Q: How does a nanobody grip a surface where greasy side chains sit beside histidines and charged groups? It has to cover the first kind without leaving the others short of polar partners. The target here is a bacterial luciferase domain-containing protein.

Target sequence: MDTPSVNRIAETVSAWPGIQTDRLPSNGTDFLLGRREIGHVHGNDSVDIPFPRRVRDELVAAGRAQPHHWLVQSGWVTIPLCTATDVERAIELLKLSYELAVN

Starting nanobody: QVQLQESGGGLVQAGGSLRLSCAASGYTVSSINMGWYRQAPGKEREFVAAILSNGDILYADSVKGRFTISRDNAKNTVYLQMNSLKPEDTAVYYCAAIFLKSGDKVYWGQGTQVTVSS

The predicted pose of the binder on its target:
Amino acid sequence: MDTPSVNRIAETVSAWPGIQTDRLPSNGTDFLLGRREIGHVHGNDSVDIPFPRRVRDELVAAGRAQPHHWLVQSGWVTIPLCTATDVERAIELLKLSYELAVN
Amino acid sequence: QVQLQESGGGLVQAGGSLRLSCAASGYTVSSINMGWYRQAPGKEREFVAAILSNGDILYADSVKGRFTISRDNAKNTVYLQMNSLKPEDTAVYYCAAIFLKSGDKVYWGQGTQVTVSS
């Protein structure tokens, strides 16, 4: 995915109350709320988001996200960033993770 | 840099047990995600079990109830207790350290052969 579209993810998420961002290797970005990770971006390629296992299972079953490549049985999902629709879905699911973190 | 050393593989009859060990250096095993993966000849490497830094434990469906992952922080070692072994469990078993925030970097051990005879 192109850099301006991926930068929109960070711009959107960093505006949410209480979000802190950290830089990660390979042009990644981590989004935190206190000590809780909301999700992170791998360069221009993908977004990984942690969920309770039940929520992860629902998202994967609905085709909205993929299981994490290495931790396939965890609550982590991956959203590959291939299209503008993928970027919008990544923002939507990051917001879900954020809303679960705030309560 | 994490370095991983597996041990405990071998030949065992079906129904038997083995315990694999993975000694880690460079990081404490409680601070990182540790896993076991296996690869049979002609097949892709597949997930077996993981113990995450937050303490969550995960198993593949094919081994749930038969295998137990654990860690010993004093020895900086992760274990895979494999009970009720089947010929289908025959594979090279790899210990892995998984760094989710470093581009999903995985550091692998050299592997240990497990062979289950019928």

A: The structures and binding effects discussed here are all computed, not measured. Numbering runs sequentially along each chain, with no antibody scheme. In the starting model, the binder's framework residues Y37, F47 and W108 meet the target loop running from W70 to S74, as do parts of CDR2. CDR3 touches that loop too and reaches across to the neighbouring strands. Each variant is built on the current lead and compared with it.

Q: What happens with D to L at position 104, in CDR3?

A: Predicted binding is reduced. The binder's D104 hydrogen-bonds to the target's H42 and H68, makes a backbone hydrogen bond with W70, and lies near the like-charged D48. With leucine, the complex cannot be modelled reliably. A bulkier, nonpolar side chain may fit this polar spot poorly.

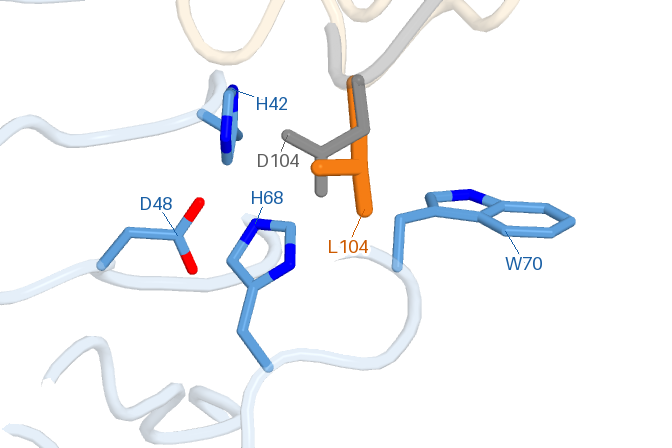
D to L at position 104, with the old side chain in gray, the new one in orange, and target residues H42, D48, H68 and W70 in blue. Dashes in these pictures mark polar contacts in a single prediction; the text counts only contacts that most of the models share.

Q: And G to P at position 103?

A: This also reduces predicted binding. The glycine only grazes the target's H42, and the proline variant has no dependable placement. Proline's ring restricts the backbone, which may keep CDR3 from taking the shape it needs.

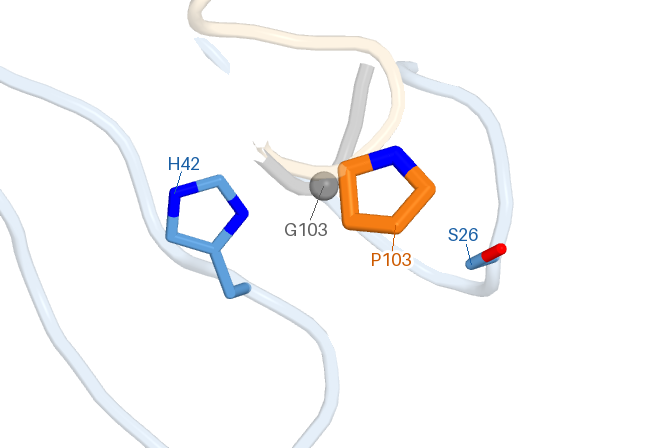
G to P at position 103, near target residues S26 and H42.

Q: What about D to G at position 104?

A: Predicted binding is essentially unchanged. Glycine gives up the hydrogen bonds and just brushes the target's H42 and W70, but it also removes the negative charge beside D48. Those effects may cancel. Since having no side chain is tolerated, leucine's problem was probably what it added.

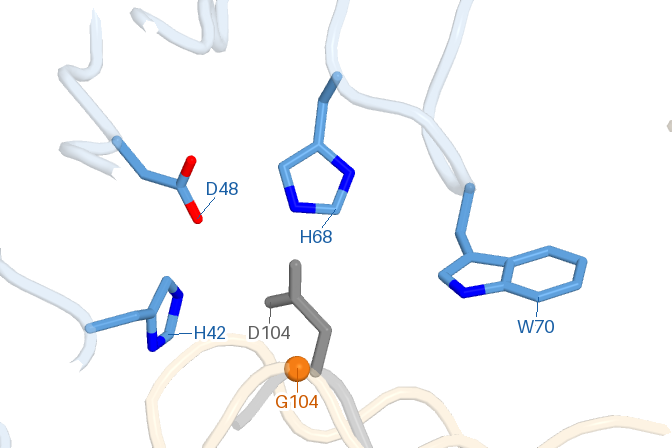
D to G at position 104, among target residues H42, D48, H68 and W70.

Q: In CDR2, what does N to D at position 54 do?

A: It leaves predicted binding about the same. Neither residue keeps a consistent contact with the target, so the new charge has no evident partner or opponent.

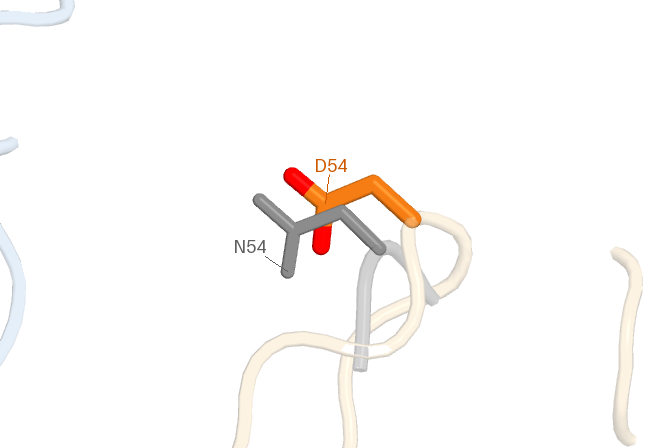
N to D at position 54, with no target residue close enough to draw.

Q: And Y to L at position 59, also in CDR2?

A: Again, predicted binding is virtually unchanged. Tyrosine and leucine both make only glancing contact with the target's Q73, so the aromatic ring seems to contribute little.

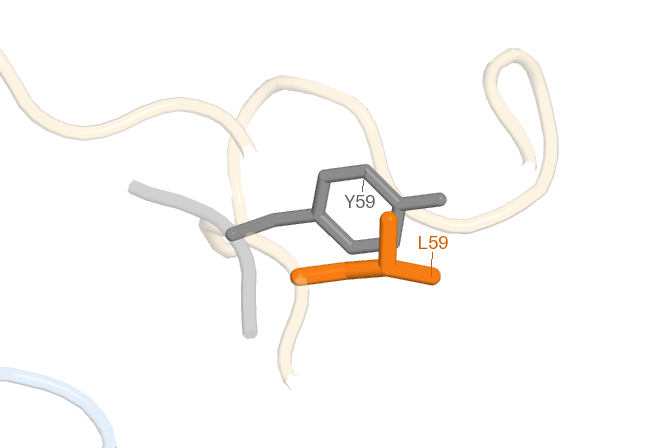
Y to L at position 59, with no target residue near enough to appear.

Q: Back in CDR3, how does L to P at position 100 fare?

A: Predicted binding is reduced. The binder's L100 rests against the target's H68, L71 and W76, and its backbone hydrogen-bonds to H40. Proline yields no trustworthy complex. Its short ring may both fall short of that surface and distort the loop.

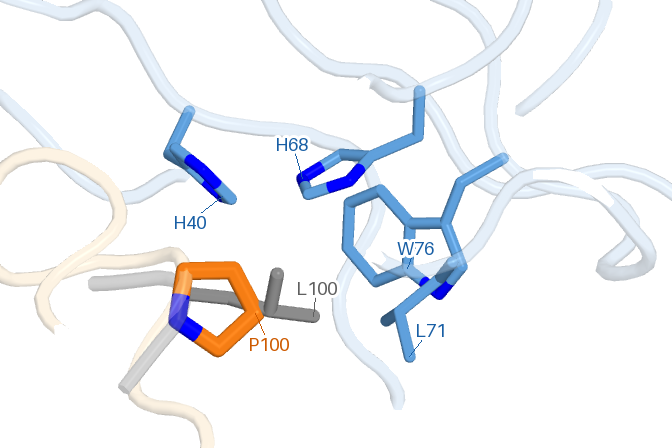
L to P at position 100, facing target residues H40, H68, L71 and W76.

Q: Suppose two changes come together: L to P at position 52 and K to S at position 101?

A: Predicted binding is greatly reduced. In CDR2, L52 leans on the target's L71. In CDR3, K101 lies along the target's L24 and D30 and forms salt bridges with D30 and E37. The variant's position on the target is uncertain. Serine has neither the reach nor the charge for those bridges, but proline could also upset CDR2, so the blame cannot be divided.

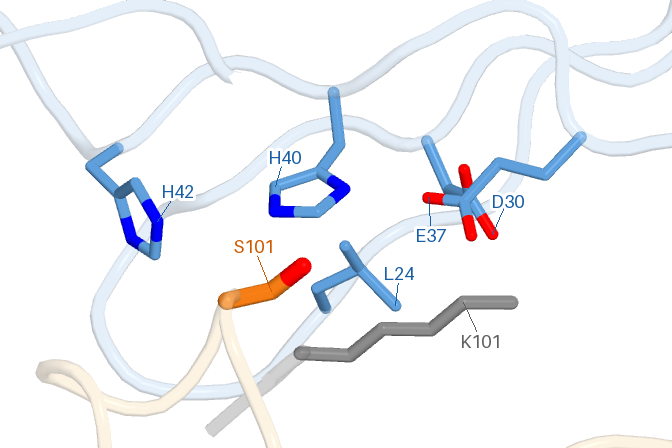
K to S at position 101, with target residues L24, D30, E37, H40 and H42.

Q: What does D to Y at position 104 give?

A: A reduction in predicted binding. The aspartate's bonds to the target's H42 and H68 give way to a model too uncertain to read. With glycine tolerated and both leucine and tyrosine penalized, limited room is a reasonable inference.

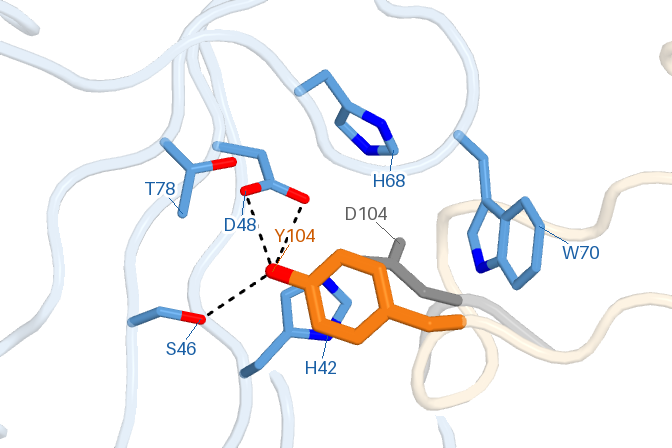
D to Y at position 104, surrounded by target residues including H42, D48, H68 and W70.

Q: And S to L at position 102, together with D to G at position 104?

A: Predicted binding stays roughly unchanged. Leucine settles against the target's P25, which serine hardly reached, while glycine again trades hydrogen bonds for faint contact with H42 and W70. The glycine was neutral alone, so the extra packing appears to add little.

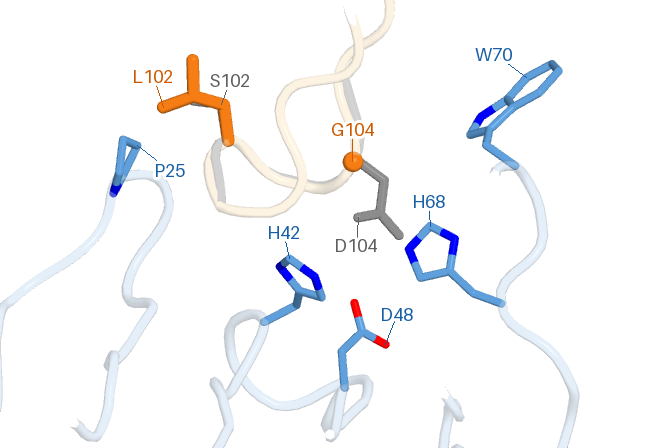
S to L at position 102 and D to G at position 104, with target residues P25, H42, D48, H68 and W70.

Q: What about V to T at position 106, in CDR3?

A: Predicted binding is sharply reduced. The binder's V106 sits against the target's W70, as do its Y37 and W108, and with threonine no convincing arrangement emerges. The two side chains are nearly the same shape, but threonine has a hydroxyl in place of a methyl. The likely cost is burying that polar group against the tryptophan ring.

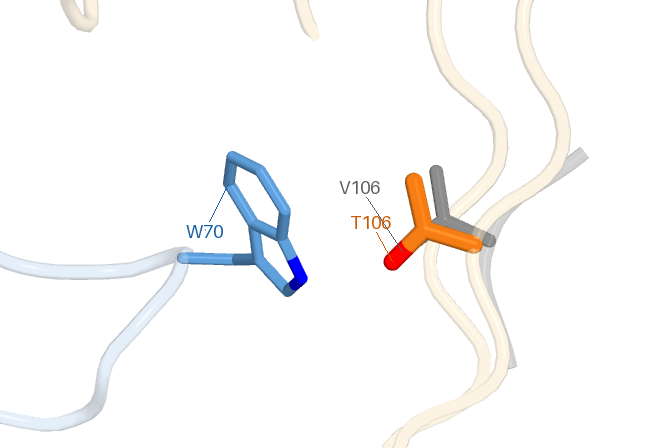
V to T at position 106, beside target residue W70.

Q: How about Y to N at position 59?

A: There is no appreciable change in predicted binding. Asparagine skims the target's Q73 as tyrosine did, and the binder's L58 gains a contact with L71 to no clear benefit. Position 59 accepts aromatic, aliphatic and polar residues alike.

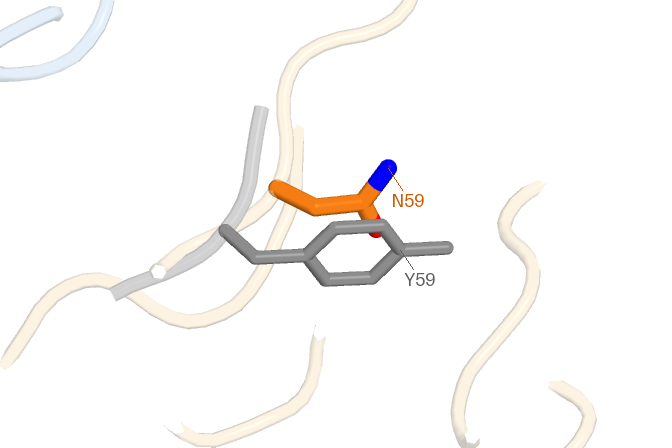
Y to N at position 59, with no target residue within drawing range.

Q: In CDR1, what follows from N to F at position 33?

A: Predicted binding is reduced. The asparagine has no stable target contact in the current lead, and the phenylalanine variant cannot be placed with confidence. Lost contacts do not explain this, though a large ring might crowd the target's nearby L71.

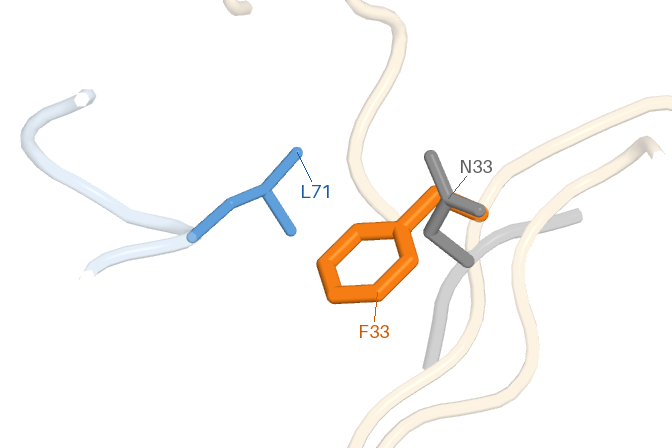
N to F at position 33, near target residue L71.

Q: What does L to Q at position 100 do?

A: Predicted binding is greatly improved, and this variant becomes the current lead. Glutamine keeps leucine's packing against the target's L71 and W76, but loses the H68 contact and the backbone hydrogen bond to H40. Elsewhere in the binder, I98 now meets the target's W70, while D104 loses its backbone bond to that residue.

These contacts alone do not account for so large a gain. Perhaps glutamine's methylenes supply enough packing while its amide better suits the histidine-lined surroundings, letting CDR3 settle differently. The result also suggests that proline's trouble here was not simply losing the H40 bond.

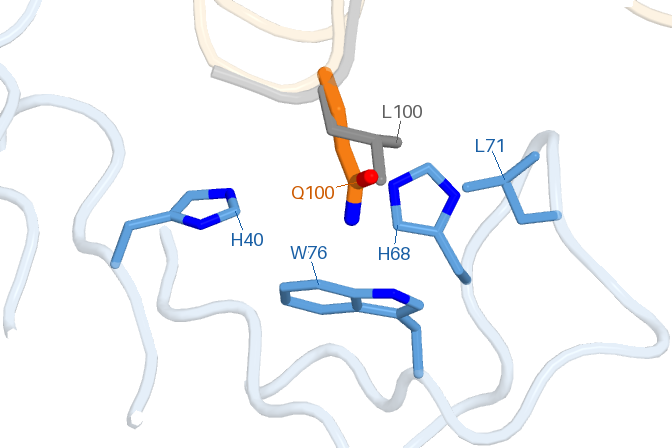
L to Q at position 100, with target residues H40, H68, L71 and W76.

Q: With Q100 in place, what about G to Q at position 103?

A: Predicted binding is improved, so this change is carried forward too. Where glycine scarcely met the target's H42, glutamine lies against both H42 and S26. A flexible polar side chain plausibly fills unused space without constraining the backbone as proline would.

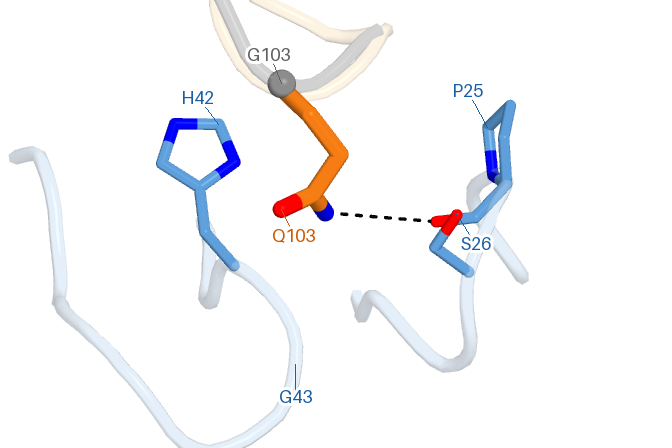
G to Q at position 103, alongside target residues P25, S26, H42 and G43.

Q: And K to S at position 101, combined with S to N at position 102?

A: The pair greatly reduces predicted binding. Serine cannot replace lysine's salt bridges to the target's D30 and E37 or its packing on L24, while S102 had only a marginal contact with P25. No reliable complex results. Both variants that remove K101 suffer badly, which points to the lysine, although it is never changed alone.

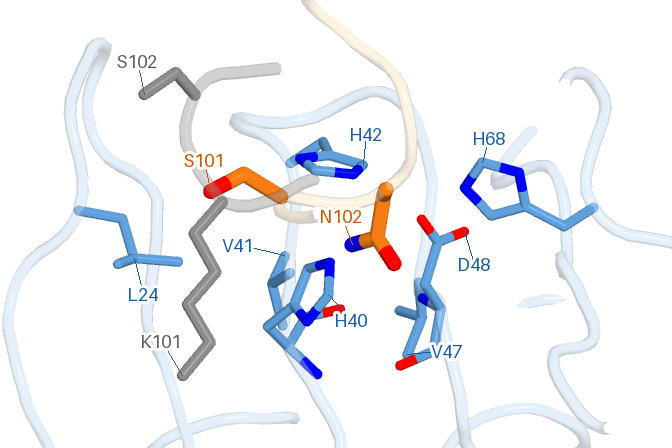
K to S at position 101 and S to N at position 102, laid onto the earlier design's pose, with target residues including L24, H40, H42 and D48.

Q: What comes of L to D at position 58 along with S to R at position 102?

A: A large improvement in predicted binding, making this the current lead. In CDR2, aspartate keeps the contacts that leucine had by now with the target's Q73 and S74, and adds a salt bridge to R53. Arginine at 102 finds no lasting partner, and the binder's L52 loses contact with the target's L71. The new charge pair is the most visible explanation, but neither change is tested separately.

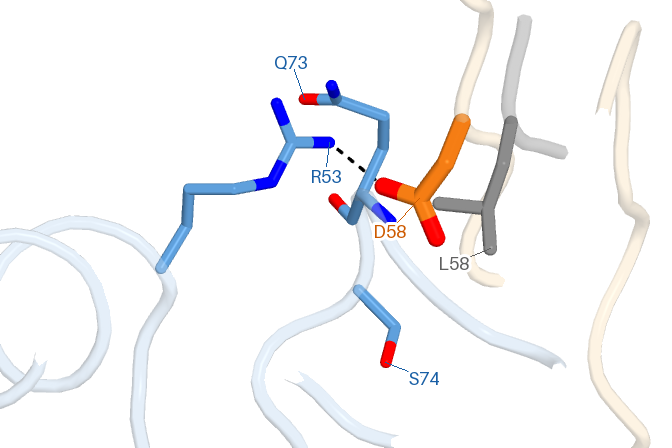
L to D at position 58, with target residues R53, Q73 and S74.

Q: On that background, how does D to Q at position 104 fare?

A: Predicted binding is greatly reduced. In the current lead, D104 hydrogen-bonds to the target's H68 and still sits near D48. Glutamine removes the like charge but loses that bond, pressing on H42 and W70 instead.

Other contacts shift as well. The binder's I98 gains L71, and the backbone of Q100 bonds to H40 and H42. Meanwhile Y37 stops packing against W70, Q100 against L71, and Q103 against S26. As with leucine and tyrosine, a side chain larger than aspartate seems not to fit, and here it may push the loop out of place.

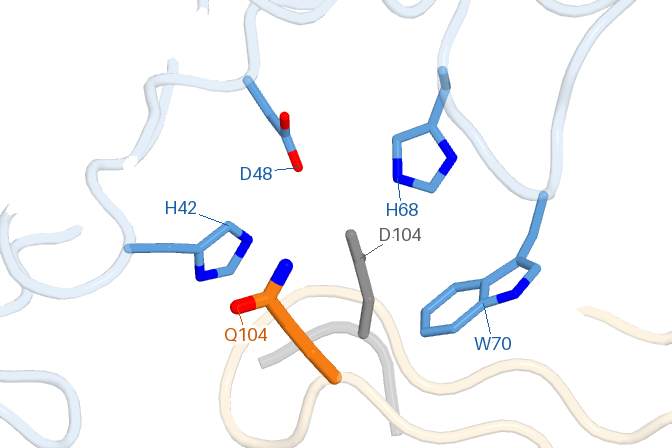
D to Q at position 104, among target residues H42, D48, H68 and W70.

Q: What about Q to L at position 100, plus K to I at position 105?

A: Predicted binding is strongly reduced. Leucine regains the target's H68 in addition to L71 and W76, and the binder's L52 returns to L71. Neither residue at 105 holds a target contact. The loss agrees with the earlier preference for glutamine at 100, though isoleucine may contribute. More hydrophobic contact does not guarantee a better prediction.

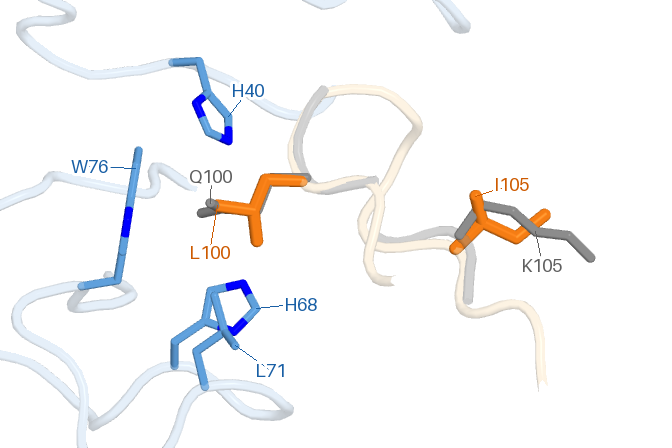
Q to L at position 100 and K to I at position 105, with target residues H40, H68, L71 and W76.

Q: Which design comes out best overall?

A: The one carrying L to D at position 58, L to Q at position 100, S to R at position 102 and G to Q at position 103. Its predicted binding is greatly improved over the start, and its interface is modelled with confidence.

Final nanobody: QVQLQESGGGLVQAGGSLRLSCAASGYTVSSINMGWYRQAPGKEREFVAAILSNGDIDYADSVKGRFTISRDNAKNTVYLQMNSLKPEDTAVYYCAAIFQKRQDKVYWGQGTQVTVSS

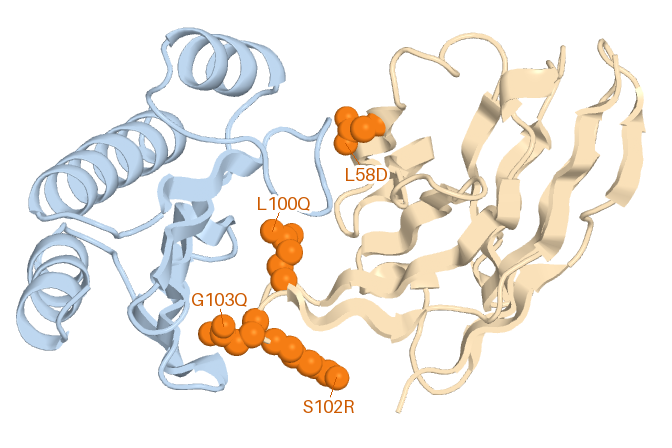
The whole final complex, with the target in pale blue, the binder in pale orange, and side chains that differ from the start as orange spheres.

Q: So what does this target want from a binder?

A: The predictions favor a hydrophobic cradle for the target's W70, formed by the binder's Y37, I98, V106 and W108, with F47 covering the adjacent V72 and Q73. Around it they favor matched charges, with K101 facing the target's D30 and E37, and D58 facing R53, although the evidence for both comes from paired changes. Glutamine is preferred at 100, against the target's L71 and W76, and at 103, against S26 and H42. Position 104 does best small, as aspartate or glycine, while 54 and 59 tolerate the changes tried.

The predictions argue against proline at 100 or 103, anything bulkier than aspartate at 104, a large ring at 33, a hydroxyl at 106 and, most likely, giving up the lysine at 101.